The target is a bacterial VOC domain-containing protein.

Target sequence: MSQQSKNTSASLIPCLRYRDVAKAIDWLRHAFGFECQRQYRDEQVGITHAQLAFGNGMLMVGPVADSEYGRQLRQPDEIGGASTQGIYVIVNSADALYAQAKAAGAQIVVELKDEDYGGRGFTCRDIEGHLWSFGTYDPWADEAAGTVAQA

Starting minibinder sequence: QLEDITLNKKQTDGLTILFKEKFDKRKYELFKSAREIGNNGVYYALLFLLERKYPDEFEEIMRKYRR

Computed backbone of the complex, before any changes:
């Protein structure tokens, strides 16, 4: 713990880039239930940065950019529809979120199911192909993972 | 509550000068570098720090260069 921040809600914040960031923000709010907490616009180019909250977690999004930093990031369609990361989100009801995401057009990759270790979840790709998993399994609530009888 | 901040070039440049005036050299170089290389997480975190610590001066720059 010597280098961890002492007073923060979430220590890890995923950062994603979108080609149409305004549309992506609206989609993430509608499909996944994110709340846009803060966004910055440049008058000429539109949204340049936004911070979306989900419970105690946060996602940062911004436009794809041909900058020194931006060139370190590839979009899913540039690498064969794959991703080099996935984001796991703890939710209260995987079924409700699955229905909401599917209705918004998320591409289901792993169908909604119960997990052998407990909990229930699914995996999908968002409007621009980024990979997301949603599940009721909460590693923080069950520190010993599987300490209760199997369902 | 959404905080939605629109910046034009003159506002961005003015806030950069304000950052240089209010923070030490190390933090200013980080702010400049993050903007130049497109490291948005760092850049906007430092911009937010400027707004939080110097809100009146920040708003004055925003008003002064609004078109």
């Amino acid at each position: 713990m010597s280098q961890q921040s002492k007073n923060t809600s979430a220590s890890l914040i995923p950062c994603l880039r979108y080609r149409d960031v305004a549309k992506a923000i609206d989609w993430l709010r509608h499909a996944f239930g994110f709340e846009c907490q803060r966004q910055y616009r440049d008058e000429q180019v539109g949204i340049t940065h936004a911070q979306l909250a989900f419970g105690n977690g946060m996602l940062m999004v911004g436009p794809v950019a041909d900058s020194e930093y931006g060139r370190q990031l590839r979009q899913p369609d540039e690498i064969g529809g794959a991703s080099t990361q996935g984001i796991y989100v703890i939710v209260n009801s995987a079924d409700a979120l699955y229905a909401q995401a599917k209705a918004a057009g998320a591409q289901i990759v792993v169908e909604l199911k119960d997990e052998d270790y407990g909990g229930r979840g699914f995996t999908c790709r968002d409007i621009e192909g980024h990979l997301w998993s949603f599940g009721t399994y909460d590693p923080w609530a069950d520190e010993a993972a599987g300490t209760v009888a199997q369902a | 509550q959404l905080e939605d901040i629109t910046l034009n070039k003159k506002q961005t440049d003015g806030l950069t000068i304000l950052f240089k005036e209010k923070f030490d050299k190390r933090k200013y170089e980080l702010f400049k570098s993050a903007r130049e290389i497109g490291n948005n997480g760092v850049y906007y975190a430092l911009l937010f720090l400027l707004e939080r610590k110097y809100p009146d001066e920040f708003e004055e720059i925003m008003r002064k260069y609004r078109r």

The structures and binding effects described here all come from computation, with nothing measured.

## Variant Q1N

For binding to the target, is Q1N a predicted upgrade or downgrade? Neither; it is a sideways move from the reference, the best design so far, which here is the starting one. The binder's Gln1 only grazes target Glu35 and Gln37, and the shorter Asn grazes just Gln37, so little seems to depend on it. Elsewhere, binder Ile37 gains a backbone hydrogen bond with target Glu68. Gln1 stays.

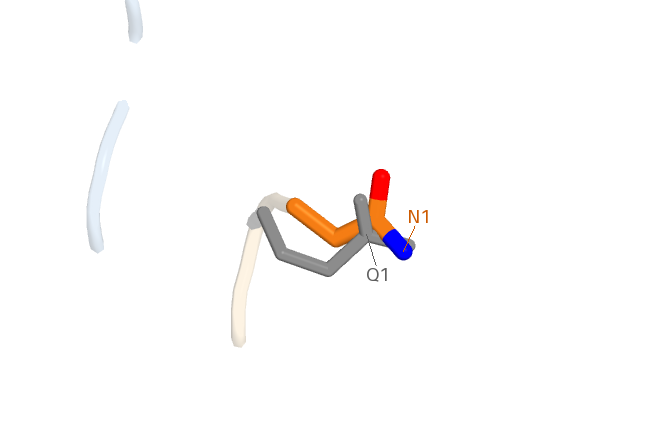
Q1N, with the old side chain in gray and the new in orange; target residues, blue in these close-ups, are too distant to appear here. Throughout, dashed lines are the polar contacts of just the one model drawn; a bond that most other predictions lack is treated as absent in the text.

## Variant L2Q, D4N

Would L2Q with D4N be expected to raise or lower binding? Neither; it would likely stay about the same. Binder Leu2 rests against target Cys36, Arg38 and Gln39, while Gln reaches only Cys36. In the binder's first strand, Asp4 hydrogen-bonds to target Gln39 and forms a salt bridge with Arg41, whereas neutral Asn merely brushes Gln39. These side-chain contacts appear dispensable, but neither mutation is kept.

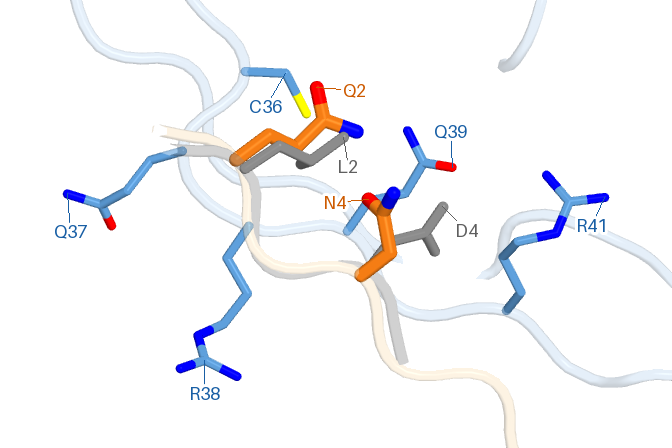
L2Q and D4N beside target Cys36, Gln37, Arg38, Gln39 and Arg41.

## Variant Y44I, F48Y

How is the Y44I, F48Y variant predicted to bind compared with the reference? Far more weakly. In the reference's third helix, Tyr44 lies against target Tyr40, Thr48 and His49 and hydrogen-bonds to that threonine, while Phe48 leans on target Arg38. The variant cannot be placed reliably on the target. Losing Tyr44's ring and hydroxyl is a plausible cause, though the mutations cannot be judged separately. Both are dropped.

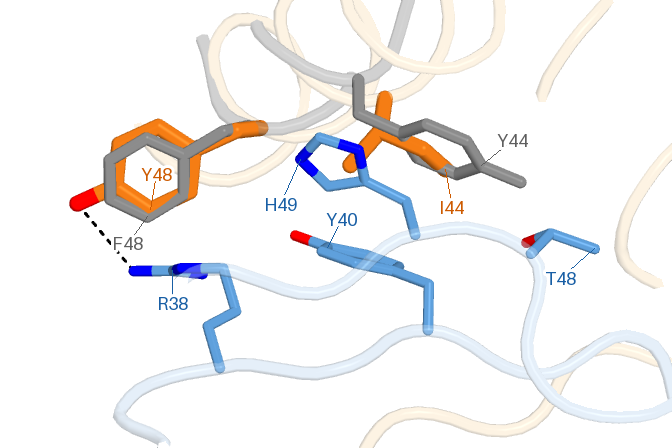
Y44I and F48Y with target Arg38, Tyr40, Thr48 and His49.

## Variant E3I, D4V

Is E3I with D4V an upgrade or a downgrade in predicted binding? An upgrade. Binder Ile3 keeps Glu3's backbone hydrogen bonds to target Gln37 and Gln39 and still touches Arg38, without the salt bridge. Val4 gives up Asp4's contacts with target Gln39 and its salt bridge to Arg41, but still packs against that arginine. Binder Leu2 trades contact with target Gln39 for Gln37.

Ile and Val branch close to the backbone and favor strand shape, so together they may steady the pairing with the target's strand. This variant becomes the reference.

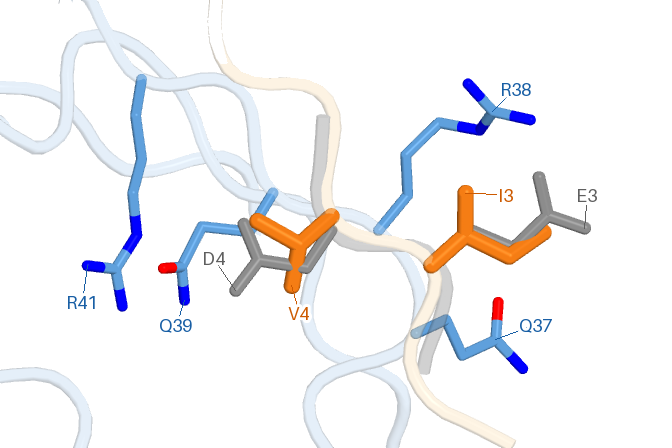
E3I and D4V along target Gln37, Arg38, Gln39 and Arg41.

## Variant N8Q

Should N8Q raise or lower binding? Lower it sharply, most likely. Binder Asn8 sits in the loop just past the strand, against target Glu43. Gln carries the same amide one carbon farther out, yet the variant finds no dependable binding position. Asn may support the local turn, though the contacts do not explain so large a loss. Asn8 stays.

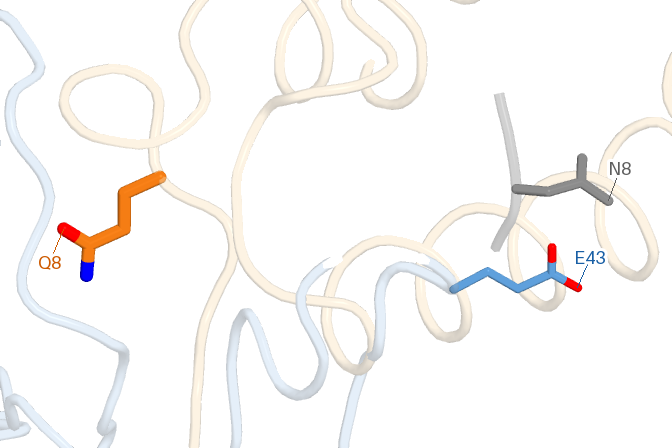
N8Q near target Glu43, with the variant overlaid on the reference's pose.

## Variant F48T, R66A

How does modelled binding with F48T and R66A compare with the reference? It is much the same. Binder Phe48 packs against target Arg38, while the small, polar Thr instead hydrogen-bonds to target Tyr40, perhaps an even trade. Binder position 66, near the chain's end, makes no lasting contact as Arg or Ala. The pair is not adopted.

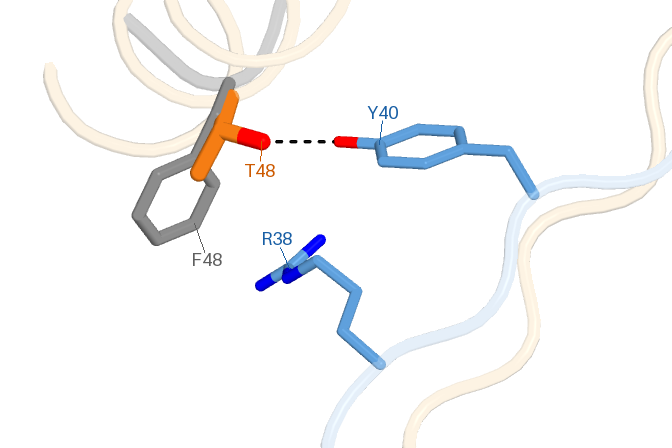
F48T next to target Arg38 and Tyr40.

## Variant F48T, R52K

Is F48T with R52K a predicted step up or down for binding? A step up. Binder Thr48 again hydrogen-bonds to target Tyr40, and this time also preserves the contact Phe48 had with Arg38. Farther along the helix, Arg52 has no steady partner, and its Lys replacement lies near target Arg38, a like charge that would ordinarily repel.

Thr's combined packing and hydrogen bonding may help, but F48T brought no gain alongside R66A, so neither mutation can claim the credit alone. Both enter the reference.

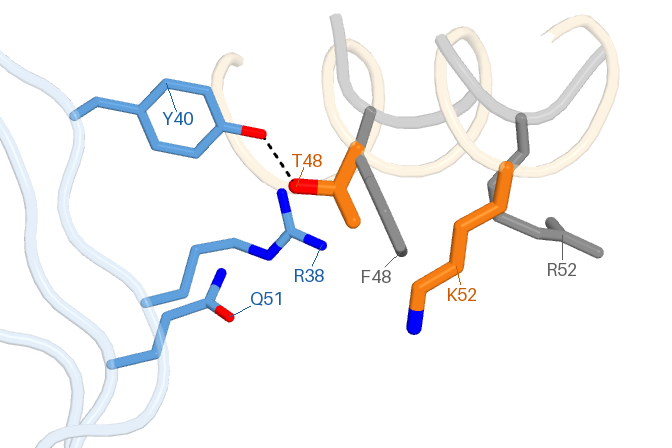
F48T and R52K with target Arg38, Tyr40 and Gln51.

## Variant E51H

Would E51H be expected to strengthen or weaken binding? Strengthen it, most likely. Glu51, on the binder's third helix, forms a salt bridge with target Arg38, and His replaces this with a hydrogen bond. Binder Thr48 also gains hydrogen bonds to target Gln51 and, through backbone, to target Tyr40. The compact, polar ring may let the helix settle better while still engaging the arginine. His51 is carried forward.

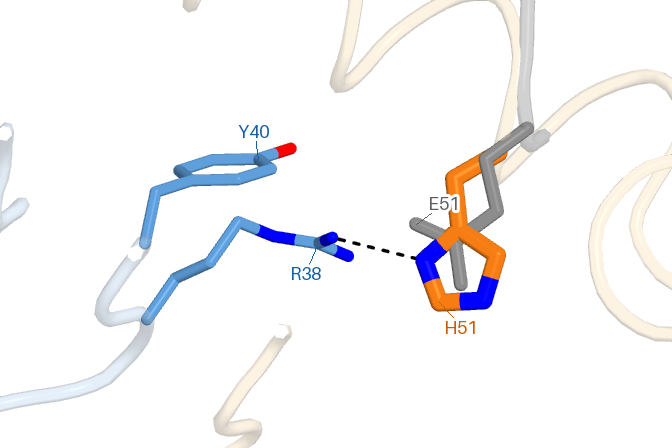
E51H beside target Arg38 and Tyr40.

## Variant L47R

How is the L47R variant predicted to bind next to the reference? Much more weakly. Binder Leu47 packs against target Tyr40, and so does Arg, so the contacts alone do not reveal the cause. Probably a charged group is costly where a hydrophobic side chain covers the aromatic ring. Leu47 stays.

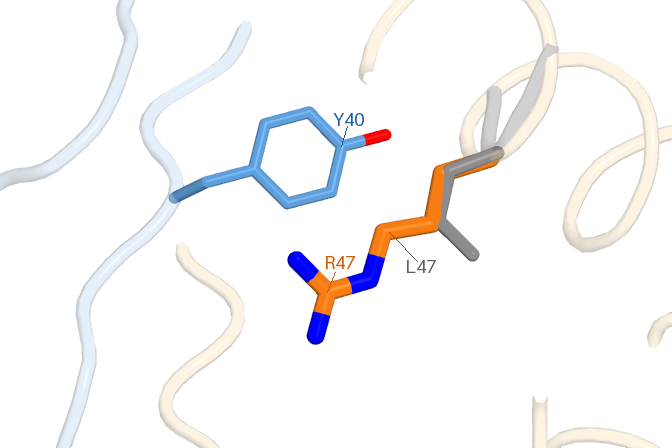
L47R against target Tyr40.

## Variant G41D

For predicted binding, is G41D an upgrade or a downgrade? An upgrade. Gly41, early in the binder's third helix, has no side chain and only skims target His49 and Met60. Asp reaches target Cys15 and forms a salt bridge with Arg17. Hydrogen bonds involving backbone disappear between binder Ile37 and target Ser67, binder Gly38 and target Arg17, and binder Asn40 and target Thr48. Filling the space with a complementary charge apparently outweighs them, and Asp41 joins the reference.

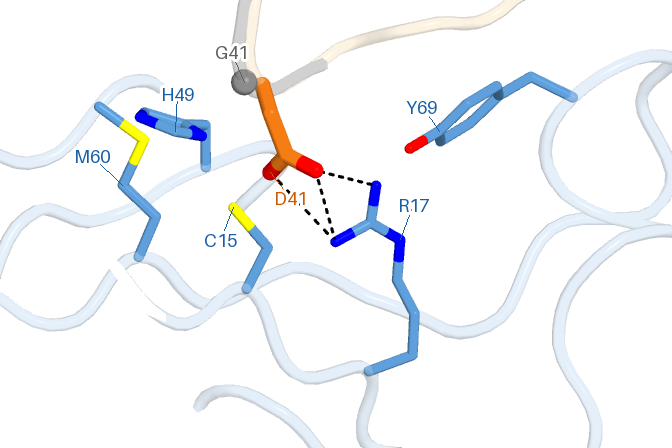
G41D among target Cys15, Arg17, His49, Met60 and Tyr69.

## Variant L47M

Is L47M expected to raise or lower binding? Neither; it would likely change little. Met lies against target Tyr40 just as binder Leu47 does. Both are flexible, hydrophobic and similar in size, which seems to be enough here. The reference keeps Leu47.

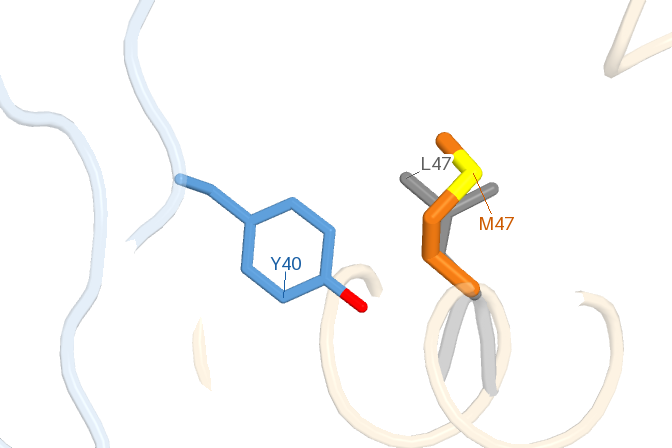
L47M beside target Tyr40.

## Variant L47F, H51R

How does the L47F, H51R variant bind in the model, relative to the reference? Far more weakly. Binder Phe47 still meets target Tyr40, but Arg51 loses His51's hydrogen bond to target Arg38 and finds no stable partner. Binder Thr48 loses its bond to target Gln51, although binder Asp41 picks up contacts with target His49 and Met60. Repulsion between the arginines or crowding by the rigid Phe could be responsible. Neither mutation is retained.

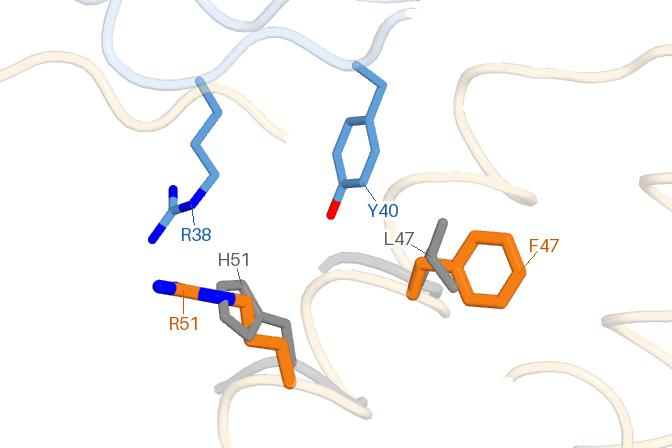
L47F and H51R with target Arg38 and Tyr40.

## Variant N40S

Is N40S a predicted upgrade or downgrade for binding? A downgrade. Binder Asn40, at the start of the third helix, now makes only glancing contact with target Thr48 and His49. Ser forms a hydrogen bond to target Arg17, so the contacts leave the decline unexplained; an added bond is no guarantee of improvement. Asn40 stays.

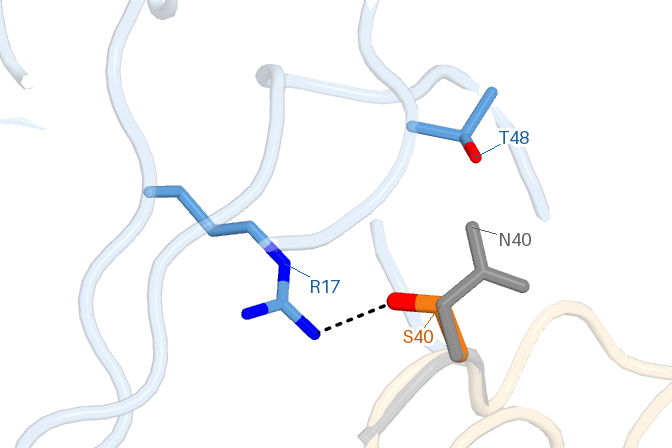
N40S near target Arg17 and Thr48.

## Variant H51W

Would H51W be expected to raise or lower binding? Lower it, most likely. Binder His51 hydrogen-bonds to target Arg38, while the larger Trp only presses against it. Unlike His, Trp has no ring nitrogen free to accept a hydrogen bond, and extra surface apparently does not compensate. His51 remains.

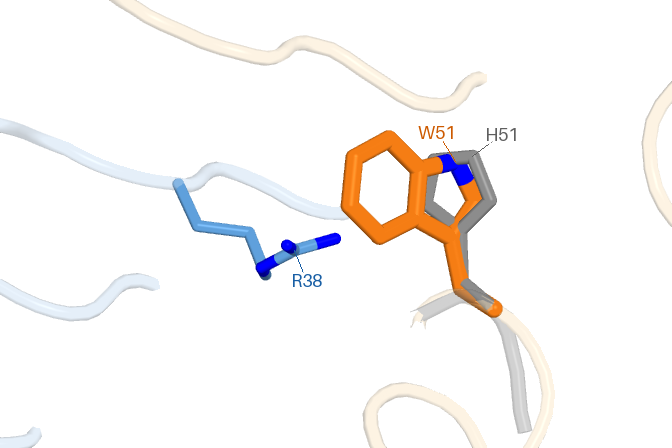
H51W against target Arg38.

## Variant I3T, I37V

How does predicted binding with I3T and I37V compare with the reference? It is about equal. Binder Thr3 preserves Ile3's backbone bonds to target Gln37 and Gln39 and its packing on Arg38. In the binder's second helix, Val37 keeps Ile37's backbone bonds to target Glu68 and Tyr69, but packs only against Glu68. Both replacements retain a branched shape, and the backbone bonds may matter most. The isoleucines stay.

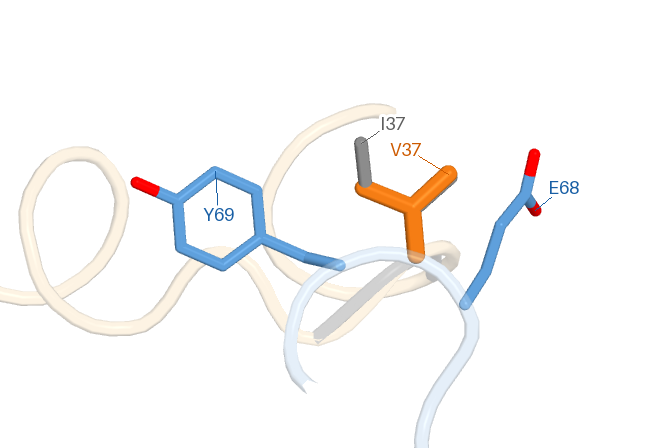
I37V beside target Glu68 and Tyr69.

## Variant D41W

Is D41W an upgrade or a downgrade for modelled binding? A downgrade. Trp keeps binder Asp41's contact with target Cys15 and adds Met60, but cannot form the salt bridge with Arg17. Binder Ile37 regains its bond to target Ser67, while binder Thr48 loses its bond to target Gln51. Since Asp outperforms both Gly and Trp, charge probably counts for more than bulk here. Asp41 is kept.

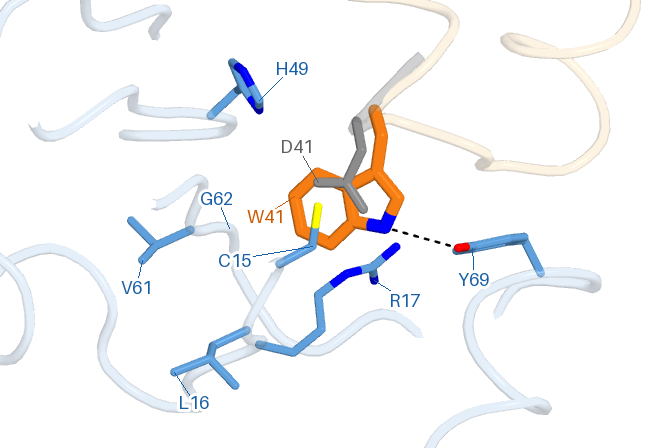
D41W amid target residues including Cys15, Arg17, His49 and Tyr69.

## Variant Y44W

Should Y44W raise or lower binding? Lower it greatly, most likely. Trp touches target Tyr40, Thr48 and His49 as binder Tyr44 does, but loses the hydrogen bond to that threonine. Binder Ile37 also loses its backbone bond with target Glu68. Together with the Y44I, F48Y result, this suggests the site needs Tyr's particular size and hydroxyl. Tyr44 stays.

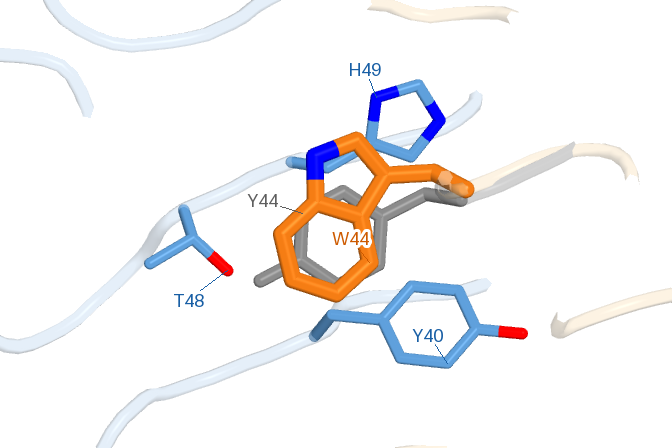
Y44W with target Tyr40, Thr48 and His49.

## What the target wants

The best design is the reference established by G41D, carrying E3I, D4V, G41D, F48T, E51H and R52K. It is predicted to bind far better than the starting design, with a confidently modelled interface.

Final sequence: QLIVITLNKKQTDGLTILFKEKFDKRKYELFKSAREIGNNDVYYALLTLLHKKYPDEFEEIMRKYRR

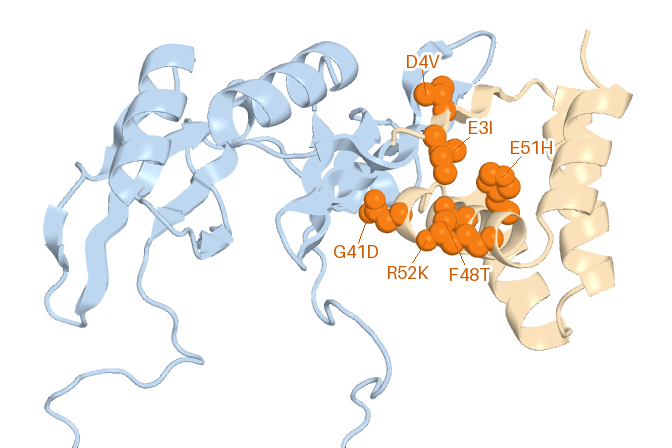
The final complex, with the target pale blue, the binder pale orange and side chains that differ from the start as orange spheres.

The predictions favor a binder strand whose residues 3, 5 and 7 pair through their backbone with the target from Gln37 to Glu43. Branched, uncharged side chains suit binder positions 3 and 4, where salt bridges appear unnecessary, and Asn is preferred just beyond at 8. Binder residue 37 adds a backbone grip on target Glu68 and Tyr69.

On the binder's third helix, they favor Asp41 opposite target Arg17, Tyr44 bonded to target Thr48, and Leu or Met at 47 against target Tyr40. Binder Thr48, adopted together with Lys52, supplies hydrogen bonds to target Tyr40 and Gln51, and a compact, polar His51 engages target Arg38.

They disfavor Trp at binder positions 41, 44 and 51, Arg at 47, Gln at 8 and Ser at 40, as well as the pairs Y44I with F48Y and L47F with H51R. On this helix, well-placed polar groups appear to serve better than added bulk.